# Shaping an antibody against a thioredoxin-like fold

How can an antibody grip a surface where greasy side chains, charges and exposed backbone lie side by side? That is the problem posed by this mostly looped site on a thioredoxin-like fold domain-containing protein from Alphaproteobacteria. Every structure and binding outcome here is predicted, not measured.

Target: MGAPRPAGAATEVTPEPAPAVELIVLEARGCPMCQLFRDEIAPLYRASARARQAPLRFVDIAHTDIDTLGLAAPVEVIPTVIVMRDGVEIDRLVGYTGPEIFMRAVRLMLGESP

Starting antibody Fv: VH: QVQLQESGPGLVAPSQSLSITCTVSGFSLIIPIVNWVRQPPGKGLEWLGMILVIWFPVYNSALKSRLSISKDNSKSQVFLKMNSLHTDDTARYYCARVRRSAMAYWGQGTTLTVSS VL: DIVLTQSPASLSASVGETVTITCRASGNVGNYLAWYQQKQGKSPQLLVYYASNLADGVPSRFSGSGSGTQYSLKINSLQPDDFGSYYCQHSEDYPPTFGGGTKLEIK

The two are predicted to dock like this:
Amino acid sequence: MGAPRPAGAATEVTPEPAPAVELIVLEARGCPMCQLFRDEIAPLYRASARARQAPLRFVDIAHTDIDTLGLAAPVEVIPTVIVMRDGVEIDRLVGYTGPEIFMRAVRLMLGESP
Amino acid sequence: QVQLQESGPGLVAPSQSLSITCTVSGFSLIIPIVNWVRQPPGKGLEWLGMILVIWFPVYNSALKSRLSISKDNSKSQVFLKMNSLHTDDTARYYCARVRRSAMAYWGQGTTLTVSS
Amino acid sequence: DIVLTQSPASLSASVGETVTITCRASGNVGNYLAWYQQKQGKSPQLLVYYASNLADGVPSRFSGSGSGTQYSLKINSLQPDDFGSYYCQHSEDYPPTFGGGTKLEIK
Repeated sequence: MGAPRPAGAATEVTPEPAPAVELIVLEARGCPMCQLFRDEIAPLYRASARARQAPLRFVDIAHTDIDTLGLAAPVEVIPTVIVMRDGVEIDRLVGYTGPEIFMRAVRLMLGESP
Repeated sequence: QVQLQESGPGLVAPSQSLSITCTVSGFSLIIPIVNWVRQPPGKGLEWLGMILVIWFPVYNSALKSRLSISKDNSKSQVFLKMNSLHTDDTARYYCARVRRSAMAYWGQGTTLTVSS
Repeated sequence: DIVLTQSPASLSASVGETVTITCRASGNVGNYLAWYQQKQGKSPQLLVYYASNLADGVPSRFSGSGSGTQYSLKINSLQPDDFGSYYCQHSEDYPPTFGGGTKLEIK
């Protein structure tokens, strides 16, 4: 029987630093447009060079206290993509836009290069 | 801090409809997930439904055909509507705000009596 | 739907005793299990979330434990204010459901 891990400490594992920029995708189970995001946008984005610098992270709003995410405004629609830089929301994309509009919007919000 | 308050009609005849409003105050930039729960006199808690975002309500399957939950973020209000009331719907009705996947804040509840 | 079965349905105990209430789920709820206290004539109040975390302001004599399908609420050194009804509730999936409740009475 192993000892239970201490609360709040889990292990001595040193986590990788959080990326300077990340895209947080707010979703919920059973949301059809959230599933379309996962099916159509996520694979395309993850194949792009930009995804290494600004990875996608999915957050289920029913299972995560989104008040702790430092969001700048209420969330009224899912999926909503929050652009976080150094823990601060700098922009967001509300709703499902399809892959072409998503990729263009992210490029504009994060810059053309790399 | 966060407060919730239910308001409803009190007494309603069978076959009529119920509308209850939950007003959320005490602040928050983020409109939380709100649940509706009822408790018949002397009985346990029964989950009725919840609303995660404006367009995403979820309902108790046994009551789904009679329920409608909506919210208006600009007024910080959540609404419960129930059609075709029966005397079995007599209960105290609560709204509750979710934090950390649990109903952390509850209103004081409002009593509905369904009687001829 | 996941069904929660609480045991016992009622319990009598004296001030100063330690009691344990159990909640069995019909499916794995992944520690998305909460406990509520409801005193006579009042609204429910959250005691425990995520199986074992105490809500703000809850005395340390309350503790939650368990995983998977088996969960418990333990109350050490019962106080007069602890008498009332206790409910478990899961939030792993839709619909989130309540247990049937446990009424804790003074002996």

Numbering runs sequentially along each chain. Antibody residues are marked heavy or light, and all others belong to the target. Each round modifies the baseline, the best design so far.

## Round 1

Heavy Ile30 rests against Ile66, Leu71 and Pro74, and heavy Arg99 pairs with Asp65 and Asp67. Light Tyr32 touches His63, and light Asp93 pairs with Arg29. How does predicted binding shift with heavy I30F/R99F and light Y32L/D93G?

It shifts sharply downward, and the antibody cannot be placed reliably. Removing charge partners on both chains may be responsible, though no substitution is isolated.

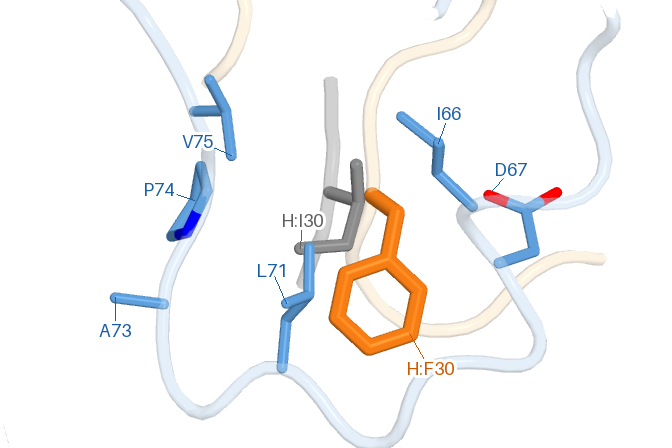
Heavy I30F near Ile66, Leu71 and Pro74, with the old side chain gray, the new one orange and target residues blue. In every panel, a dashed line is a polar contact in that particular model; the text follows the consensus of the predictions, so the two can differ.

## Round 2

Heavy Val53 and Ile54 lie against Glu76, the valine also reaching Ile78. Heavy Ser101 hydrogen-bonds to the Ala62 and His63 backbone, and light Glu92 engages Arg29 and His63. Do heavy V53I/I54D/S101G and light E92D enhance predicted affinity?

No, it is greatly diminished, with no dependable binding geometry. An aspartate beside Glu76 could cause repulsion.

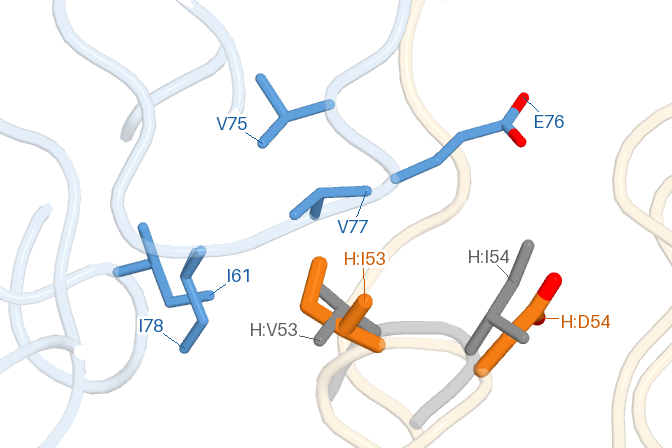
Heavy V53I/I54D near Glu76 and Ile78.

## Round 3

Heavy Phe56 covers Ala28, Gly30, Cys31 and Ile78, while heavy Trp55 makes no lasting contact. True or false: heavy W55S/F56L boosts predicted affinity.

False; it falls steeply, and the complex becomes uncertain. Losing both aromatics may cost packing or alter the shape of CDR-H2.

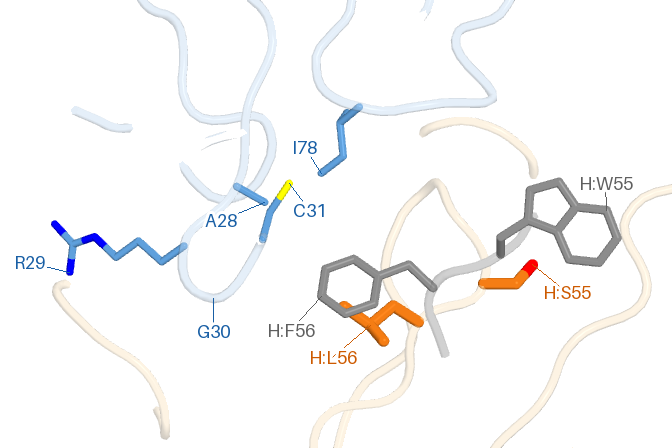
Heavy W55S/F56L near Ala28, Gly30, Cys31 and Ile78.

## Round 4

Heavy Ser101 bonds to the backbone at Ala62 and His63, and light Pro96 has no stable target contact. Does heavy S101G with light P96Y strengthen the modelled hold?

Yes, it does, and both enter the baseline. Each new residue only grazes Ala62, while heavy Ile31 gains Ile66 and heavy Ile33 loses Ala62. These contacts do not readily explain the gain.

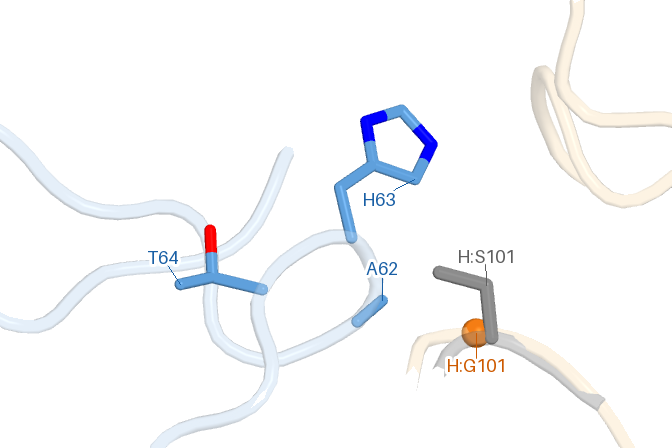
Heavy S101G near Ala62, His63 and Thr64.

## Round 5

Heavy Ile31 sits against Ile61, Ile66 and Val75, whereas heavy Val98 makes no consistent contact. Does heavy I31S/V98L improve predicted affinity?

Yes, it improves, and both are kept. The serine hydrogen-bonds to the Val75 backbone and, through its own backbone, to Asp67. The leucine reaches Ala62, and heavy Arg100 gains a backbone bond with Thr64. Better backbone pairing and packing may outweigh the salt bridges lost from heavy Arg99 to Asp67 and heavy Arg100 to Asp65.

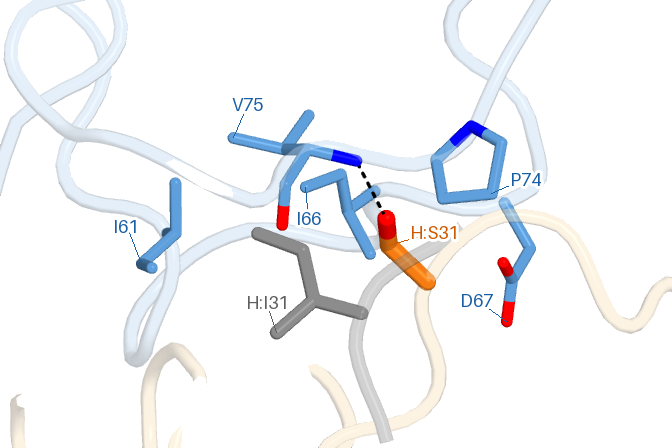
Heavy I31S near Ile66, Asp67 and Val75.

## Round 6

Heavy Arg100 lies along Thr64 and Asp65, and light Glu92 holds Arg29 by a salt bridge and a backbone bond. How does heavy R100K with light E92D fare in the prediction?

It fares about equally, so the baseline stands. Both replacements keep their charge and their contacts, which probably explains the tie.

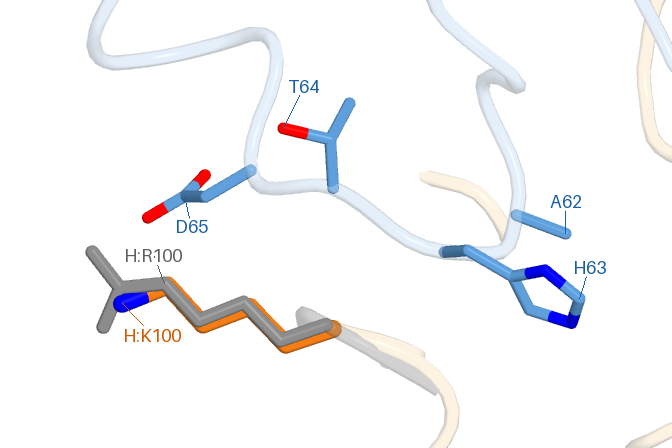
Heavy R100K near Thr64 and Asp65.

## Round 7

Heavy Ile30 now touches Ala73 and Pro74, and heavy Leu98 meets Ala62. Which way does heavy I30Y/L98I move computed binding?

It hardly moves, and neither is kept. The tyrosine reaches Asp67 and bonds to the Leu71 backbone, but the isoleucine only brushes Ala62, and heavy Ser31 loses its Asp67 bond. Gains and losses may cancel.

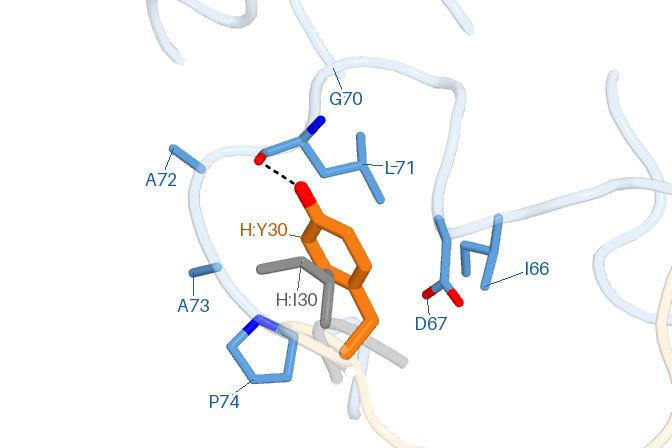
Heavy I30Y near Asp67, Leu71 and Ala73.

## Round 8

Heavy Leu52 leans on Ile61, and light Asp93 on Arg29. Does heavy L52I with light D93G show enhanced predicted affinity?

No, it is comparable, leaving the baseline unchanged. The isoleucine adds Ala28, while the glycine nearly lets go of Arg29 and heavy Ser31 loses its bonds to Asp67 and Val75. The added packing may merely offset these losses.

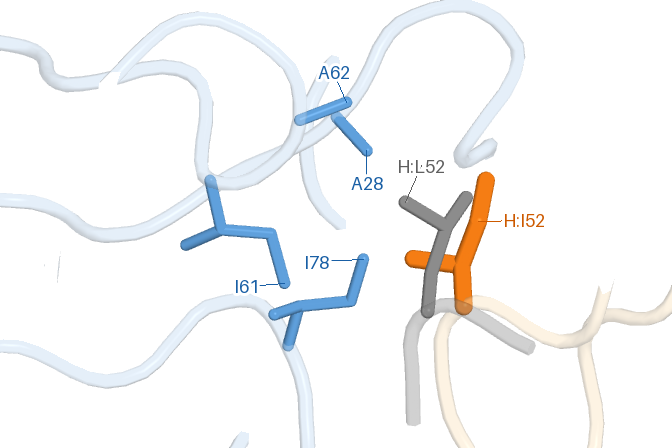
Heavy L52I near Ala28 and Ile61.

## Round 9

Heavy Ile33 contacts Ile61, while light Tyr94 lies against Arg29 and bonds to its backbone. True or false: heavy I33F with light Y94D raises modelled affinity.

False; it drops a long way. The phenylalanine adds Ile66, but the aspartate scarcely reaches Arg29. An opposite charge may be a poor replacement for tyrosine's packing and hydrogen bond, or the new ring may crowd the interface.

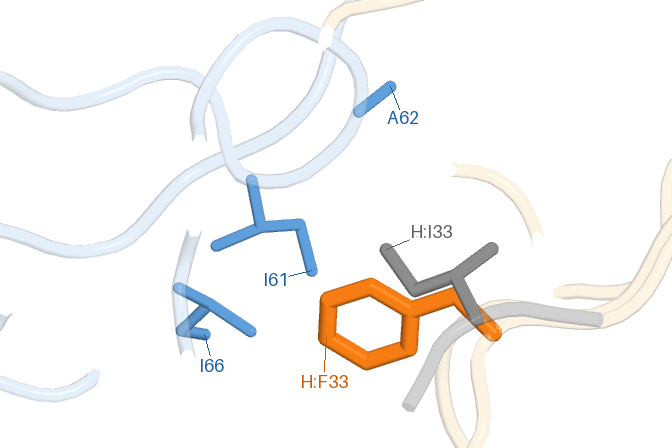
Heavy I33F near Ile61, Ala62 and Ile66.

## Round 10

Heavy Ser28 skims Asp67, heavy Leu52 touches Ile61, heavy Arg99 pairs with Asp65, and light Glu92 pairs with Arg29. Are heavy S28D/L52I/R99K and light E92D predicted to strengthen binding?

Yes, and all join the baseline. Heavy Ile52 adds Ala28, heavy Lys99 keeps Asp65, heavy Arg100 regains its Asp65 salt bridge, and heavy Ile33 recovers Ala62. Both new aspartates make only glancing contact. Fuller packing and charge pairing may help, but no single substitution can take the credit.

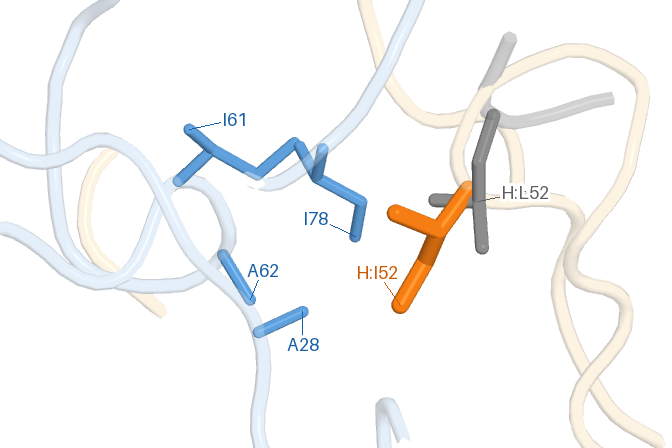
Heavy L52I near Ala28, Ile61 and Ala62.

## Round 11

Heavy Val53 rests on Glu76 and Ile78, while heavy Arg100 bonds to the Thr64 backbone and pairs with Asp65. Does heavy V53T/R100K improve computed affinity?

No, it drops. The threonine keeps the same neighbours, and the lysine keeps the backbone bond but lacks the salt bridge. Since R100K was tolerated in round 6, a polar hydroxyl beside Ile78 is a suspect, although the lost bridge could contribute.

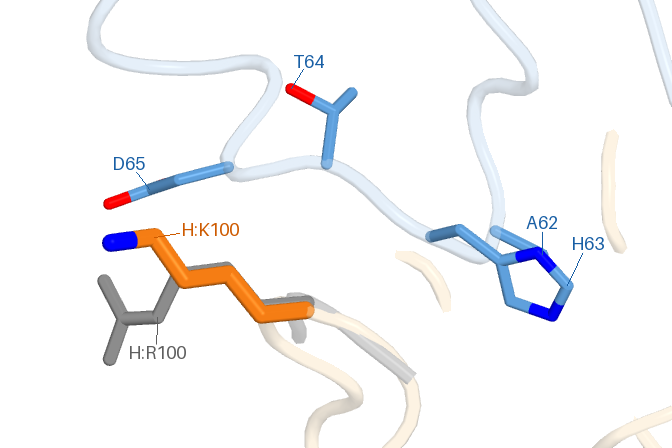
Heavy R100K near Thr64 and Asp65.

## Round 12

Heavy Ser31 touches Ile66 and bonds to Val75, and heavy Ile33 covers Ile61 and Ala62. Light Tyr32 meets His63, while light Asp92 grazes Arg29 and His63. How do heavy S31N/I33F and light Y32R/D92N fare in the prediction?

They fare far worse. The heavy and light asparagines bond to Val75 and Arg29 respectively, but light Arg32 brings positive charge close to Arg29, probably repelling it. The phenylalanine trades Ala62 for Ile66 and, having also featured in round 9, is another suspect.

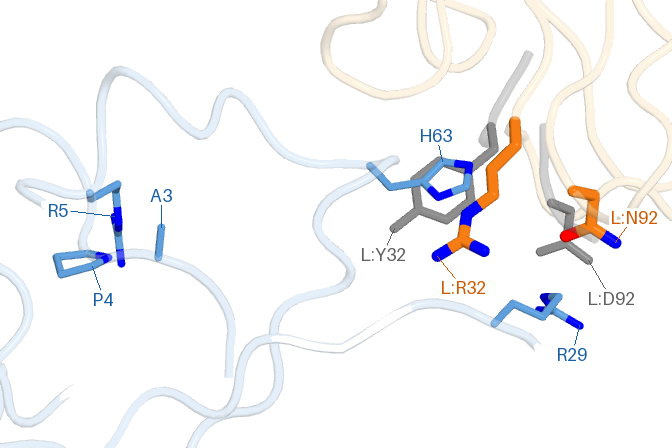
Light Y32R/D92N near Arg29 and His63.

## Round 13

Heavy Phe56 now covers Gly30 and Cys31, and heavy Arg100 engages Thr64 and Asp65. How does predicted binding shift, if at all, with heavy F56L/R100K?

It stays about level, and the baseline holds. The leucine keeps Gly30 and Cys31, while the lysine again gives up the salt bridge. Neither the ring nor that bridge appears essential. This points toward W55S in round 3, though on a different baseline, and toward V53T in round 11.

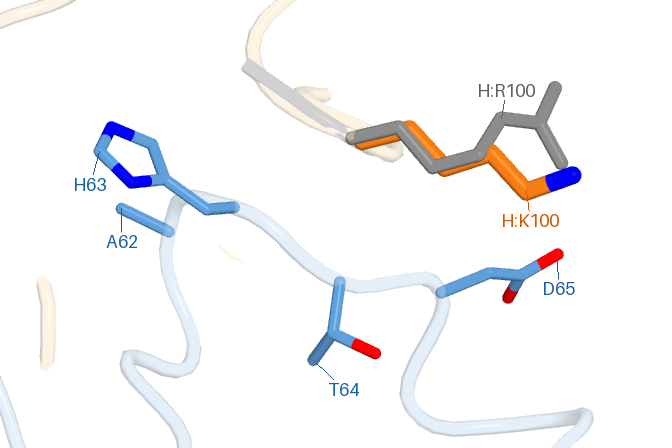
Heavy R100K near Thr64 and Asp65.

## Round 14

Heavy Ser31 bonds to the Val75 backbone. Light Ser91 bonds through its backbone to His63, light Asp92 skims Arg29 and His63, and light Asp93 pairs with Arg29. Do heavy S31L and light S91T/D92Y/D93Q enhance modelled affinity?

No, it is diminished. The threonine preserves the His63 bond, but the tyrosine and glutamine only brush Arg29. The leucine contacts Ile61, Ile66 and Val75 without a hydrogen bond, as heavy Ile31 once did. Losing that bond and the negative charge near Arg29 plausibly hurts.

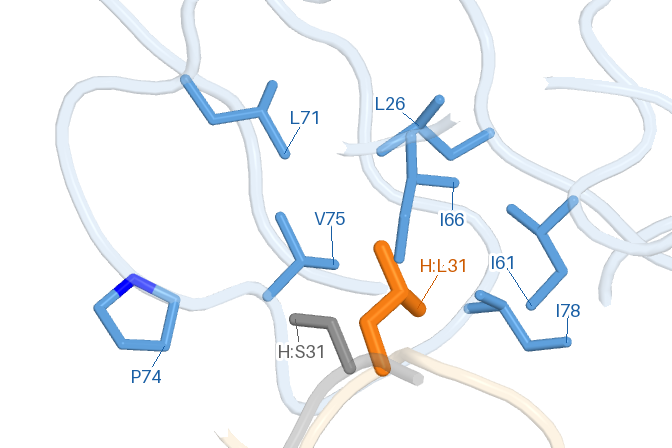
Heavy S31L near Ile61, Ile66 and Val75.

## Round 15

Heavy Ile30 lies against Pro74 and Glu76, and heavy Phe56 against Gly30 and Cys31. Light Tyr32 meets His63, while light Tyr50 has no lasting contact. True or false: heavy I30E/F56A with light Y32N/Y50F boosts predicted affinity.

False; it goes down. The glutamate sits near the like-charged Glu76, the alanine loses contact, and the asparagine hardly reaches His63. Light Phe50 picks up His63, apparently too little to offset the repulsion and lost packing.

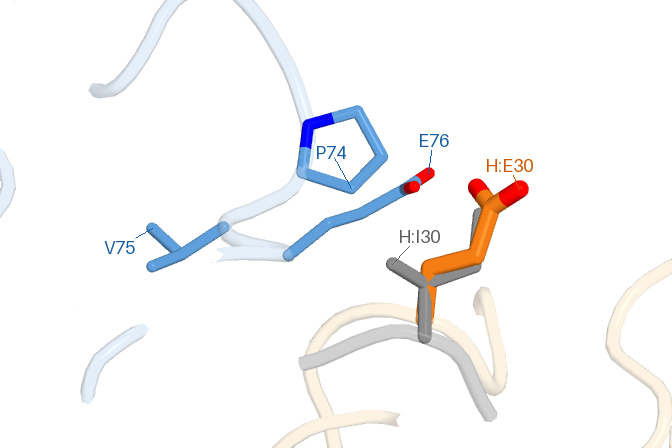
Heavy I30E near Pro74, Val75 and Glu76.

## What the target wants

The best design comes from round 10 and carries heavy S28D/I31S/L52I/V98L/R99K/S101G and light E92D/P96Y. It is predicted to bind far better than the start, with a confidently modelled interface.

Final antibody Fv: VH: QVQLQESGPGLVAPSQSLSITCTVSGFDLISPIVNWVRQPPGKGLEWLGMIIVIWFPVYNSALKSRLSISKDNSKSQVFLKMNSLHTDDTARYYCARLKRGAMAYWGQGTTLTVSS VL: DIVLTQSPASLSASVGETVTITCRASGNVGNYLAWYQQKQGKSPQLLVYYASNLADGVPSRFSGSGSGTQYSLKINSLQPDDFGSYYCQHSDDYPYTFGGGTKLEIK

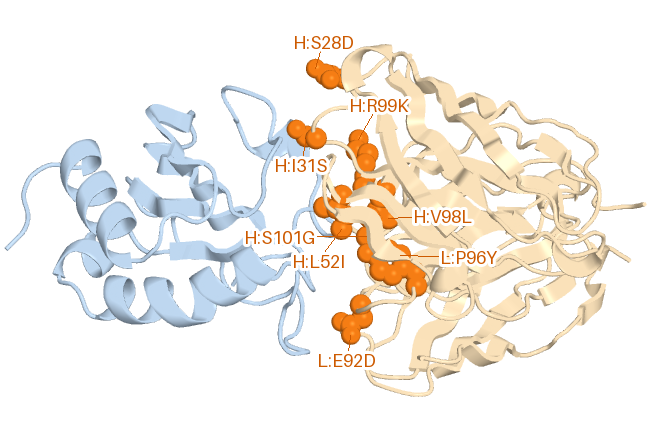
The final complex, with the target pale blue, the antibody pale orange and side chains that differ from the start as orange spheres.

The predictions favor aliphatic side chains at heavy 33, 52 and 98 around Ile61 and Ala62, and at heavy 53 against Ile78. Heavy 56 covers Gly30 and Cys31 with either phenylalanine or leucine. Serine at heavy 31 and glycine at heavy 101 suit the exposed backbone of Val75 and Ala62.

They also favor positive residues at heavy 97, 99 and 100 facing Asp65 and Asp67, with lysine acceptable at the latter two positions. On the light chain, Tyr32 and the Ser91 backbone hold His63, while Asp93 and Tyr94 hold Arg29, although glycine at light 93 is tolerated in one combination.

Because substitutions always come in groups, the cautions are inferences. The predictions argue against acids near Glu76, positive charge near Arg29, phenylalanine at heavy 33, threonine at heavy 53, and small replacements for heavy Trp55, heavy Phe56 or light Tyr94.